The starting design is an 89-residue minibinder against FlgA, a flagellar basal body P-ring formation protein from Paracoccaceae.

Target: MLRSLLMFAALVGAPALAGEVTARRTIPAGTVIVAADLAVSDGDAAALSSRDAMLGLEARRSIYAGRPVVPVDLGPPTLVRRNDVVSIRFKGGGLEIQTEGRALDAGGAGERIRVLNIDSRQPVSARVTAPGLVEIRR

Starting design: DTYIIRVRISKELAEEIYEILKRDRRAAERILREEMKDFINPGALGPIIERTLENVIYGIEELGGEIEEVVVDYEVDKEEAEAAAAAAQ

Predicted starting complex, target first:
Amino acid sequence: MLRSLLMFAALVGAPALAGEVTARRTIPAGTVIVAADLAVSDGDAAALSSRDAMLGLEARRSIYAGRPVVPVDLGPPTLVRRNDVVSIRFKGGGLEIQTEGRALDAGGAGERIRVLNIDSRQPVSARVTAPGLVEIRR
Amino acid sequence: DTYIIRVRISKELAEEIYEILKRDRRAAERILREEMKDFINPGALGPIIERTLENVIYGIEELGGEIEEVVVDYEVDKEEAEAAAAAAQ
Repeated sequence: MLRSLLMFAALVGAPALAGEVTARRTIPAGTVIVAADLAVSDGDAAALSSRDAMLGLEARRSIYAGRPVVPVDLGPPTLVRRNDVVSIRFKGGGLEIQTEGRALDAGGAGERIRVLNIDSRQPVSARVTAPGLVEIRR
Repeated sequence: DTYIIRVRISKELAEEIYEILKRDRRAAERILREEMKDFINPGALGPIIERTLENVIYGIEELGGEIEEVVVDYEVDKEEAEAAAAAAQ
């Protein structure tokens, strides 16, 4: 068992490339990233800035230990899953309508997803604002 | 199986609708229909508009405009809504 003891300890000490953020440990898909998941070179202000921007994001796929962590692999934490029953809120001009829909895509806060409005039977693009809640603005 | 359609109208919009309603109820109905038709099935739209106008009238006339908003909650039976949508197609 040549073990993760020897190799992991060595990898933990190895510097990341300049400006690069790497996975300190394997980050499974769906994980919300915390500082302990990421490694950057000491004194690398660009890498620290990149790392800070990644905190609280969700890994869209698994990222193996020692591999670079890049923005295209990350997104907001998932708040709505495909086929979830969601509340759809339309807001505009002093009018608000809230009804039920079904999510056609998964998404996290601020992301646009397609939802099926049960009443109109029309797919519409809506923004995820909270768990199970999406919003349409004019 | 049922769900709720909730319509909320600000005090300001309720006052505007009321002023129109006083002169031409059908004009007020047409405005609400145009604003709501894309989000509410045809079977529920008429009743919701009617209740909305009733609640606007009540809030302005009976409560003296001492309101924050006008609210309508309308319960929809999913099976009936599905049948109504199919008939409209």

Residues we discuss numbered 90 or higher are the target's, and lower ones are the binder's. The binder's first strand lies alongside a target strand, with Arg6, Arg8 and Ser10 making backbone hydrogen bonds to Gln98, Glu96 and Gly94. Binder Leu13, Met36, Phe39 and Ile40 cover a greasy patch formed by target Phe90, Leu95 and Ile97. Nearby, Tyr3 and Asn41 hydrogen-bond to target Asp119.

Every structure and binding outcome here is a prediction, with no experimental measurement behind it. Each variant is built on, and compared with, the best design so far, which we call the reference.

## Variant 1

We begin with p.Ile5Phe, p.Phe39Trp and p.Ile40Leu. Ile5 grazes the target strand, Phe39 rests on Phe90 and Ile97, and Ile40 also meets Ile97. The set is likely a major setback. No reliable pose emerges, so crowding by the larger rings is only a guess.

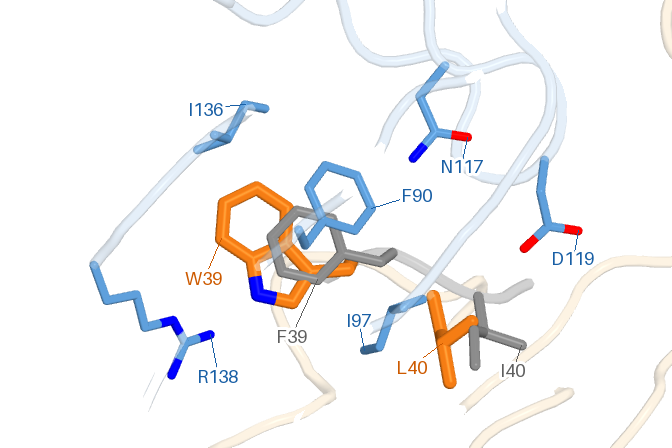
Changes p.Phe39Trp and p.Ile40Leu near target Phe90 and Ile97, with old side chains gray, new ones orange and target residues blue. Dashes in these pictures mark polar contacts in a single prediction; a bond that most other predictions lack is treated as absent in the text.

## Variant 2

Next come p.Arg8Glu and p.Glu82Asp. Arg8 forms a salt bridge with target Glu96, while Glu82 has no lasting contact. If these are introduced, the predicted verdict is severe impairment. The binder cannot be placed with confidence, possibly because an acid at position 8 repels Glu96.

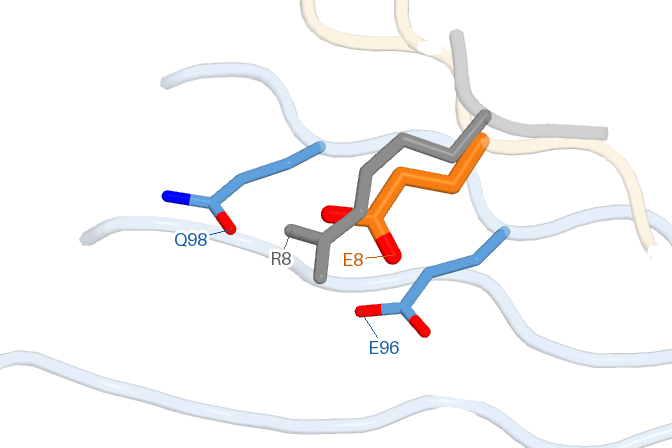
Change p.Arg8Glu beside target Glu96 and Gln98.

## Variant 3

Now take p.Ile4Gln and p.Ala85Glu. Ile4 brushes target Gln98 and Thr99, and Ala85 makes no regular contact. Relative to the reference, the pair strengthens the modelled association, and we keep both. Neither new residue gains a contact here, so the interface offers no explanation.

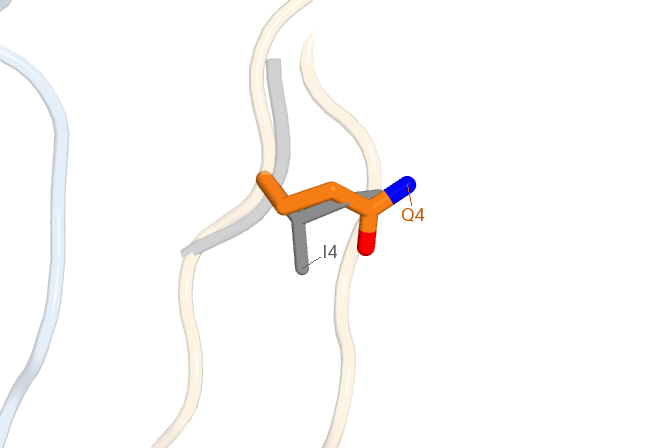
Change p.Ile4Gln, with no target residue near enough to draw.

## Variant 4

Here we have p.Tyr3Asn and p.Glu35Asn. Tyr3 lies against target Glu100, Ile118 and Asp119, and Glu35 forms a salt bridge with Arg138. This is likely a setback. Asn3 hydrogen-bonds to Thr99 and the Glu100 backbone but leaves Ile118 and Asp119, while Asn35 holds Arg138 by a neutral hydrogen bond. Lost bulk, lost charge or both may be responsible.

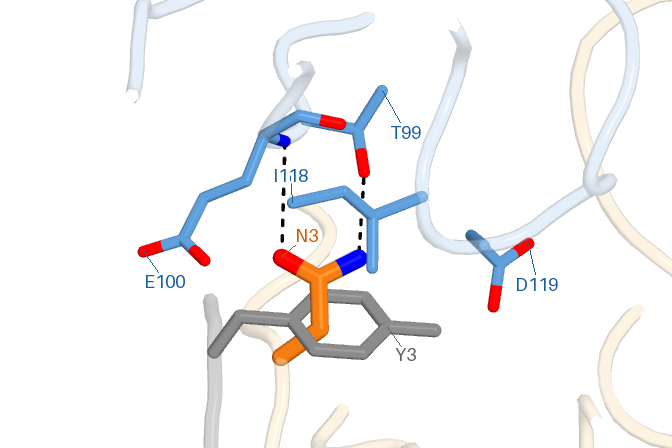
Change p.Tyr3Asn among target Thr99, Glu100, Ile118 and Asp119.

## Variant 5

Along the first strand we try p.Ile5Val, p.Arg6Lys and p.Arg8His. Ile5 touches lightly, and the arginines pair with target Gln98 and Glu96. With these changes, the computed verdict is impairment. Backbone pairing survives, but His8 loses the side-chain contacts with Glu96, a cost we cannot separate from the other changes.

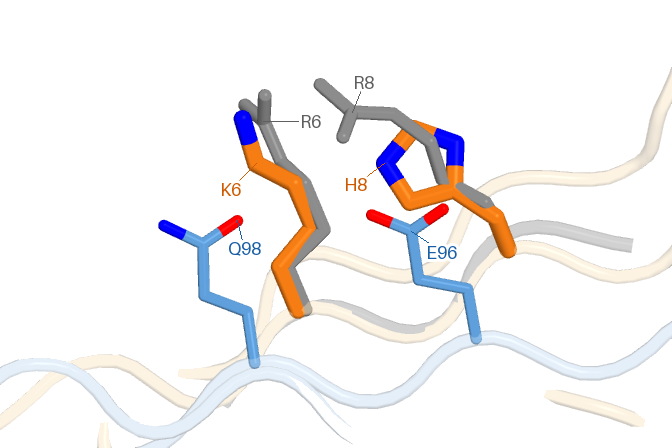
Changes p.Arg8His and p.Arg6Lys opposite target Glu96 and Gln98.

## Variant 6

In the second helix, p.Glu35Asp and p.Phe39Val shorten the partner of target Arg138 and the residue covering Phe90 and Ile97. Against the reference, they weaken the predicted association. Asp35 meets Leu95 and bonds to Arg138 through its backbone, without the salt bridge. Val39 keeps both hydrophobic partners and adds a backbone hydrogen bond to Asn117, but either side chain may be too short.

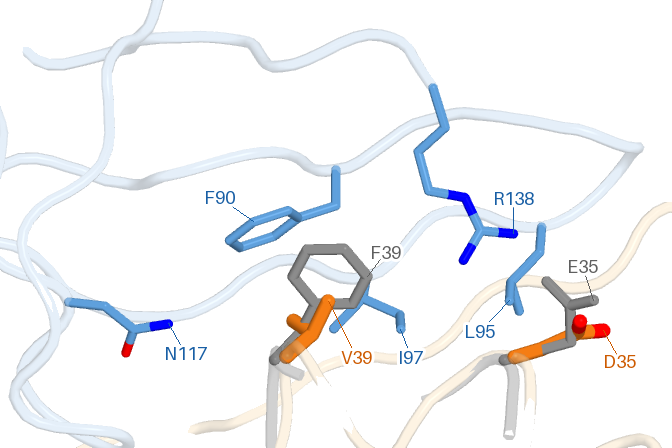
Changes p.Phe39Val and p.Glu35Asp near target Phe90, Ile97 and Arg138.

## Variant 7

Now combine p.Arg8Phe, p.Met36Glu and p.Phe39Val. Arg8 pairs with target Glu96, Met36 covers Leu95 and Ile97, and Phe39 covers Phe90 and Ile97. This is likely a large setback. Glu36 loses Leu95, and the salt bridges to Glu96, Glu100 and Arg138 disappear. A charge against greasy Ile97 is a plausible culprit.

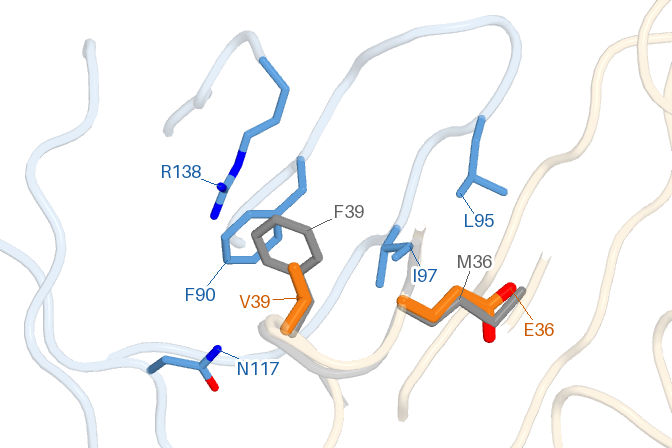
Changes p.Phe39Val and p.Met36Glu by target Phe90, Leu95 and Ile97.

## Variant 8

Consider p.Phe39Ile, replacing the ring that sits on target Phe90 and Ile97. If it is introduced, the predicted verdict is improvement, and it joins the reference. Ile39 retains both partners, reaches Arg138 and makes a backbone hydrogen bond to Asn117, although Met36 slips off Leu95. A branched side chain may let the helix settle while still filling the space.

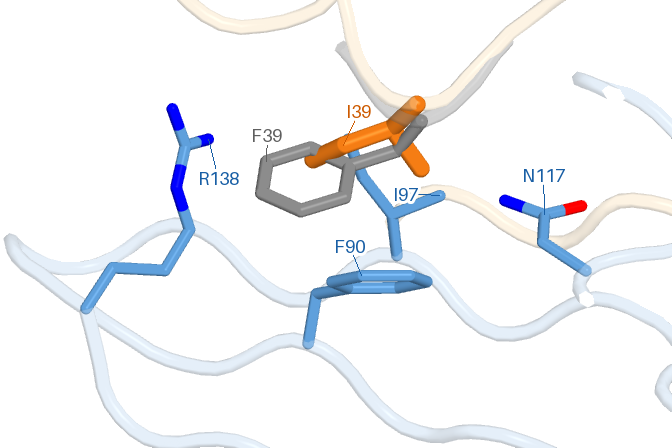
Change p.Phe39Ile among target Phe90, Ile97, Asn117 and Arg138.

## Variant 9

With p.Tyr3Thr we replace the ring lying against target Glu100, Ile118 and Asp119. The modelled association is weaker than the reference's. Thr3 only skims those residues, and the reference's salt bridges from Lys78 to Glu100 and from Glu85 to Arg121 vanish. Threonine seems too small to support this end of the interface.

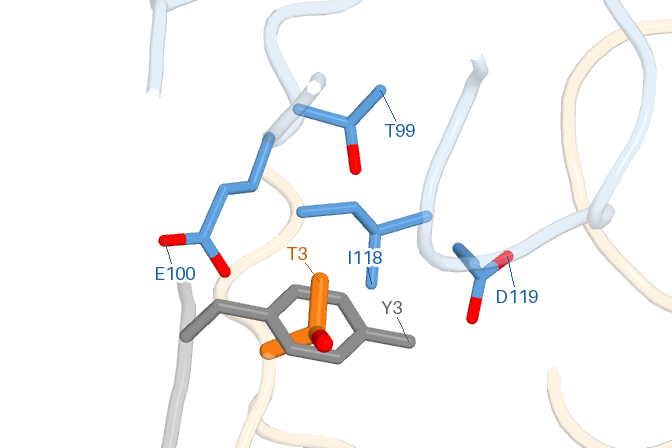
Change p.Tyr3Thr near target Glu100, Ile118 and Asp119.

## Variant 10

Next are p.Ile39Val, p.Ile40Val and p.Lys78Leu. Both isoleucines contact target Ile97, and Lys78 pairs with Glu100. Together they are likely a setback. Val39 loses Arg138, Val40 loses Ile97, and Leu78 cannot form a salt bridge. Thinner packing and the missing charge could each contribute.

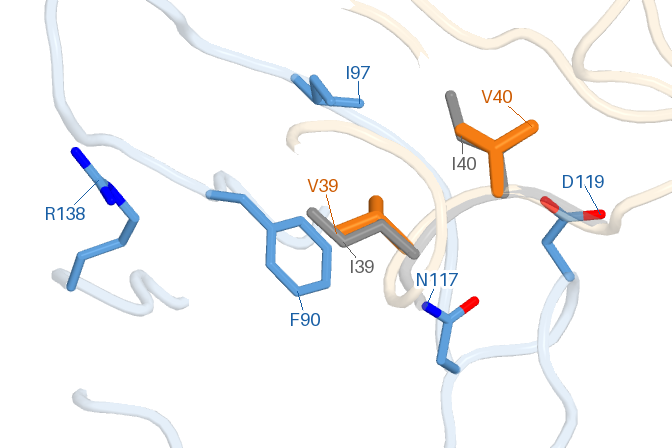
Changes p.Ile39Val and p.Ile40Val near target Phe90, Ile97 and Arg138.

## Variant 11

We turn to p.Gln4Ile, p.Gly43Glu and p.Ala44His. Gln4 grazes the target strand, and the others have no lasting contact. Here the computed verdict is improvement, so all three go forward, restoring the original Ile4. His44 hydrogen-bonds to target Asp119, Ile5 settles against it, and Asn41 switches to its backbone. A fuller grip on Asp119 may explain the gain, though no change is isolated.

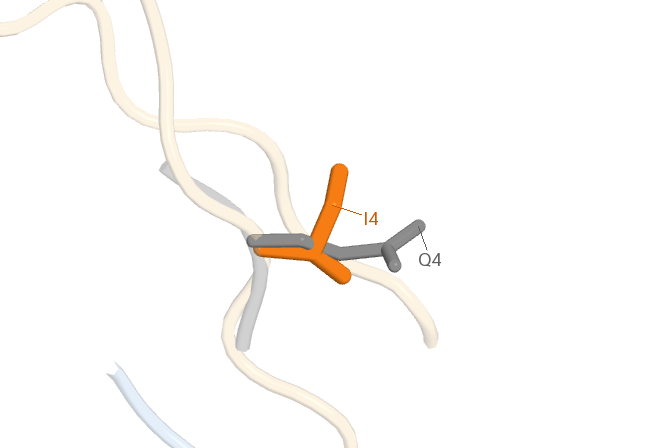
Change p.Gln4Ile, with no target residue within drawing range.

## Variant 12

Now come p.Glu34Phe, p.Glu35Arg and p.Glu82Lys. Only Glu35 has steady contacts, lying on target Leu95 and bonding through its backbone to Arg138. Relative to the reference, the predicted association weakens sharply. There is no trustworthy pose, but an arginine placed beside Arg138 could well be repelled.

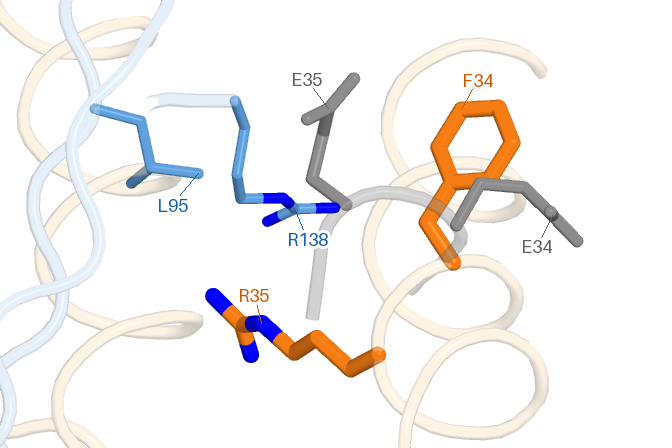
Changes p.Glu35Arg and p.Glu34Phe, overlaid on the reference pose near target Leu95 and Arg138.

## Variant 13

Take p.Ile9Arg, p.Glu35Gln and p.Glu85Ile. Ile9 and Glu35 touch target Leu95, and Glu85 pairs with Arg121. This is likely a severe setback. The binder's position becomes uncertain. Putting a charge beside Leu95 and removing acids near target arginines are both suspects.

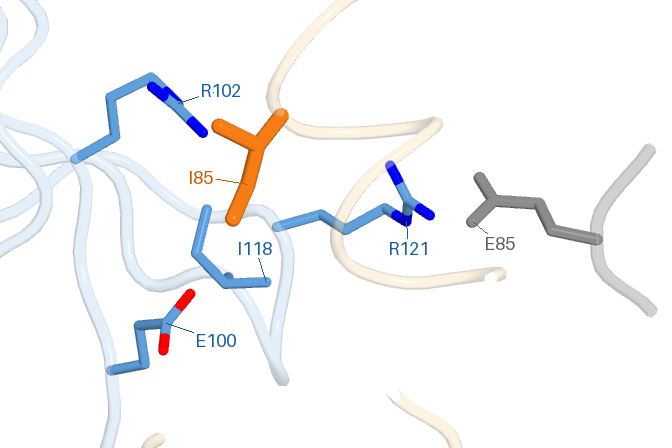
Change p.Glu85Ile, overlaid on the reference pose near target Ile118 and Arg121.

## Variant 14

Next we try p.Leu13Met and p.Asn41Ser. Leu13 covers target Gly94 and Leu95, and Asn41 hydrogen-bonds to Asp119. If these are introduced, the predicted verdict is essentially no change, and the reference stays. Met13 covers the same residues and Ser41 still bonds to Asp119, so each apparently does its predecessor's job.

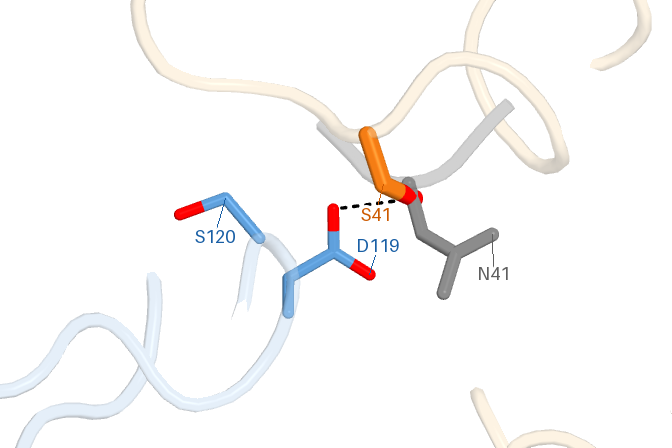
Change p.Asn41Ser beside target Asp119 and Ser120.

## Variant 15

Consider p.Arg8Ser and p.Glu85Asn. Arg8 now lies against target Glu96 without a salt bridge, while Glu85 has one with Arg121. The modelled association is about the same, and we keep the reference. Ser8 preserves the backbone pairing and Asn85 loses contact, suggesting that neither original side chain is essential here.

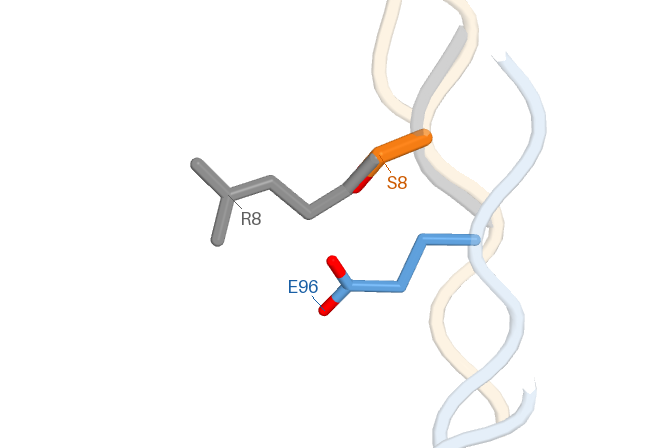
Change p.Arg8Ser opposite target Glu96.

## Variant 16

Here p.Glu35Gln and p.Asn41Val alter the residues that meet target Leu95 and Arg138, and Asp119, respectively. The pair is likely a major setback. No dependable pose results. Glutamine drops the charge near Arg138 and valine offers Asp119 no polar side chain, so either could matter.

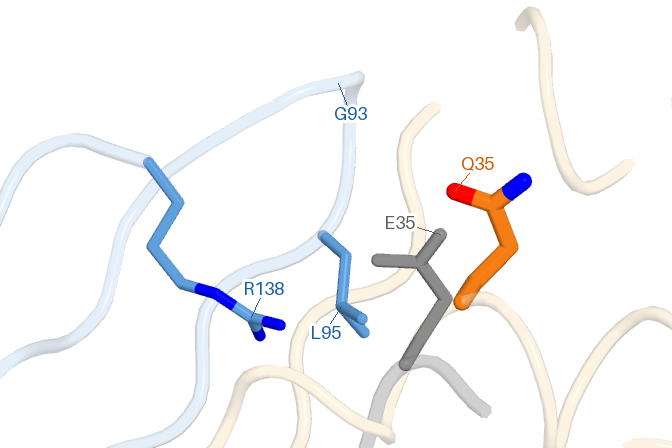
Change p.Glu35Gln, overlaid on the reference pose near target Leu95 and Arg138.

## Variant 17

Now we have p.Glu34Gln and p.Asp38Glu. Glu34 makes no regular contact, and Asp38 just brushes target Ser120. The computed verdict is severe impairment. The binder shifts, Glu38 grazes Arg138, and Tyr3 and Ile5 come away from Asp119. The contacts do not reveal why such mild changes move it.

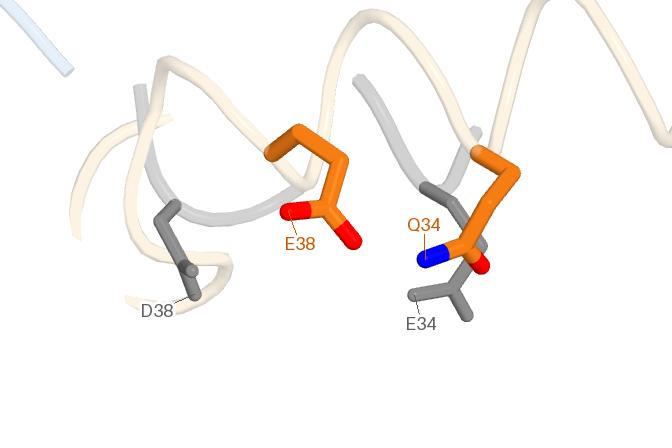
Changes p.Asp38Glu and p.Glu34Gln, with the reference binder overlaid on the variant's pose and no target residue close enough to draw.

## Variant 18

Next come p.Arg6Phe, p.Leu13Ala and p.His44Lys. Arg6 pairs with target Gln98, Leu13 covers Gly94 and Leu95, and His44 bonds to Asp119. Compared with the reference, they weaken the predicted association. Phe6 leans on Gln98 and Lys44 forms a salt bridge with Asp119, but Ala13 cannot reach Leu95. That lost hydrophobic cover may outweigh the additions.

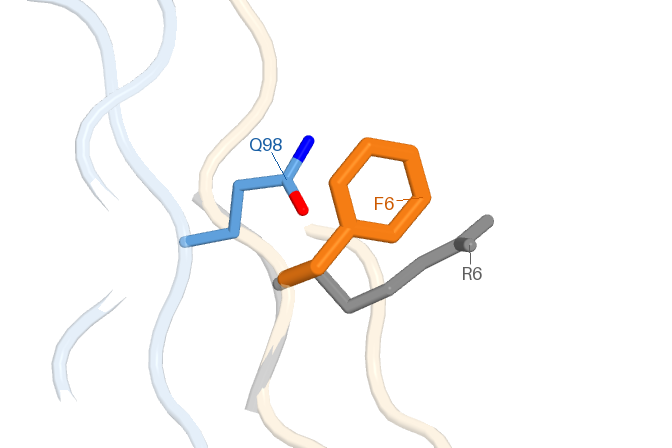
Change p.Arg6Phe opposite target Gln98.

## Variant 19

Take p.Thr2Arg and p.Tyr3Met. Thr2 skims target Glu100, while Tyr3 contacts Glu100 and Ile118 and hydrogen-bonds to Asp119. This is likely a wash, so the reference stands. Arg2 makes no lasting contact, and Met3 keeps Glu100 and Ile118 without Asp119. Bulk at position 3 seems to matter more than the hydroxyl.

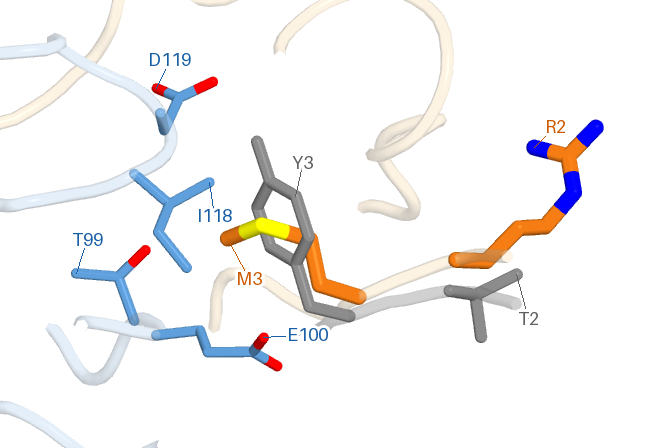
Changes p.Tyr3Met and p.Thr2Arg near target Glu100, Ile118 and Asp119.

## What this target wants

The best design is variant 11, which differs from the start by p.Phe39Ile, p.Gly43Glu, p.Ala44His and p.Ala85Glu. It is predicted to bind far better, with a confidently modelled interface.

Final design: DTYIIRVRISKELAEEIYEILKRDRRAAERILREEMKDIINPEHLGPIIERTLENVIYGIEELGGEIEEVVVDYEVDKEEAEAAEAAAQ

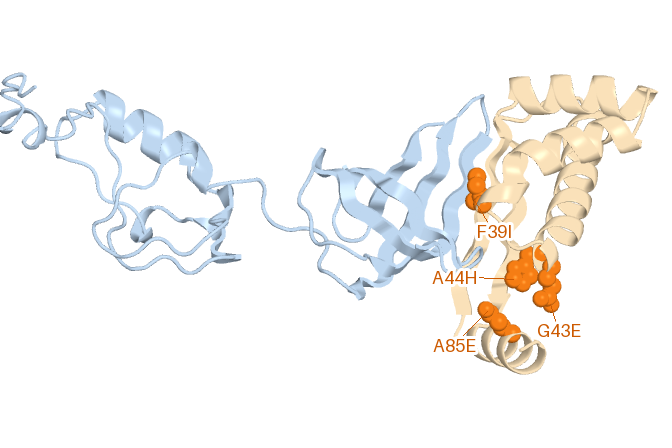
The whole final complex, with the target pale blue, the binder pale orange and side chains that differ from the start as orange spheres.

The predictions favor a binder strand whose backbone at positions 6, 8 and 10 pairs with target Gln98, Glu96 and Gly94. Beside it, they favor hydrophobic residues at 9, 13, 36, 39 and 40 over target Phe90, Leu95 and Ile97. Isoleucine at 39 is the clearest gain, and leucine or methionine suits 13.

Position 3 needs a large side chain, such as tyrosine or methionine, against target Glu100 and Ile118. Target Asp119 appears to want polar partners, such as asparagine or serine at 41 and histidine at 44. Glu35 is worth keeping near target Arg138, since every variant replacing it fares worse, though always alongside other changes. Lys78 complements target Glu100, while Glu85's bridge to Arg121 looks optional.

Most of the cautions rest on combined changes. The predictions disfavor charges on the greasy patch, like charges facing target Glu96 or Arg138, and small side chains at 3, 13, 39 or 40. They also warn against assuming that mild changes at 34 and 38 are harmless.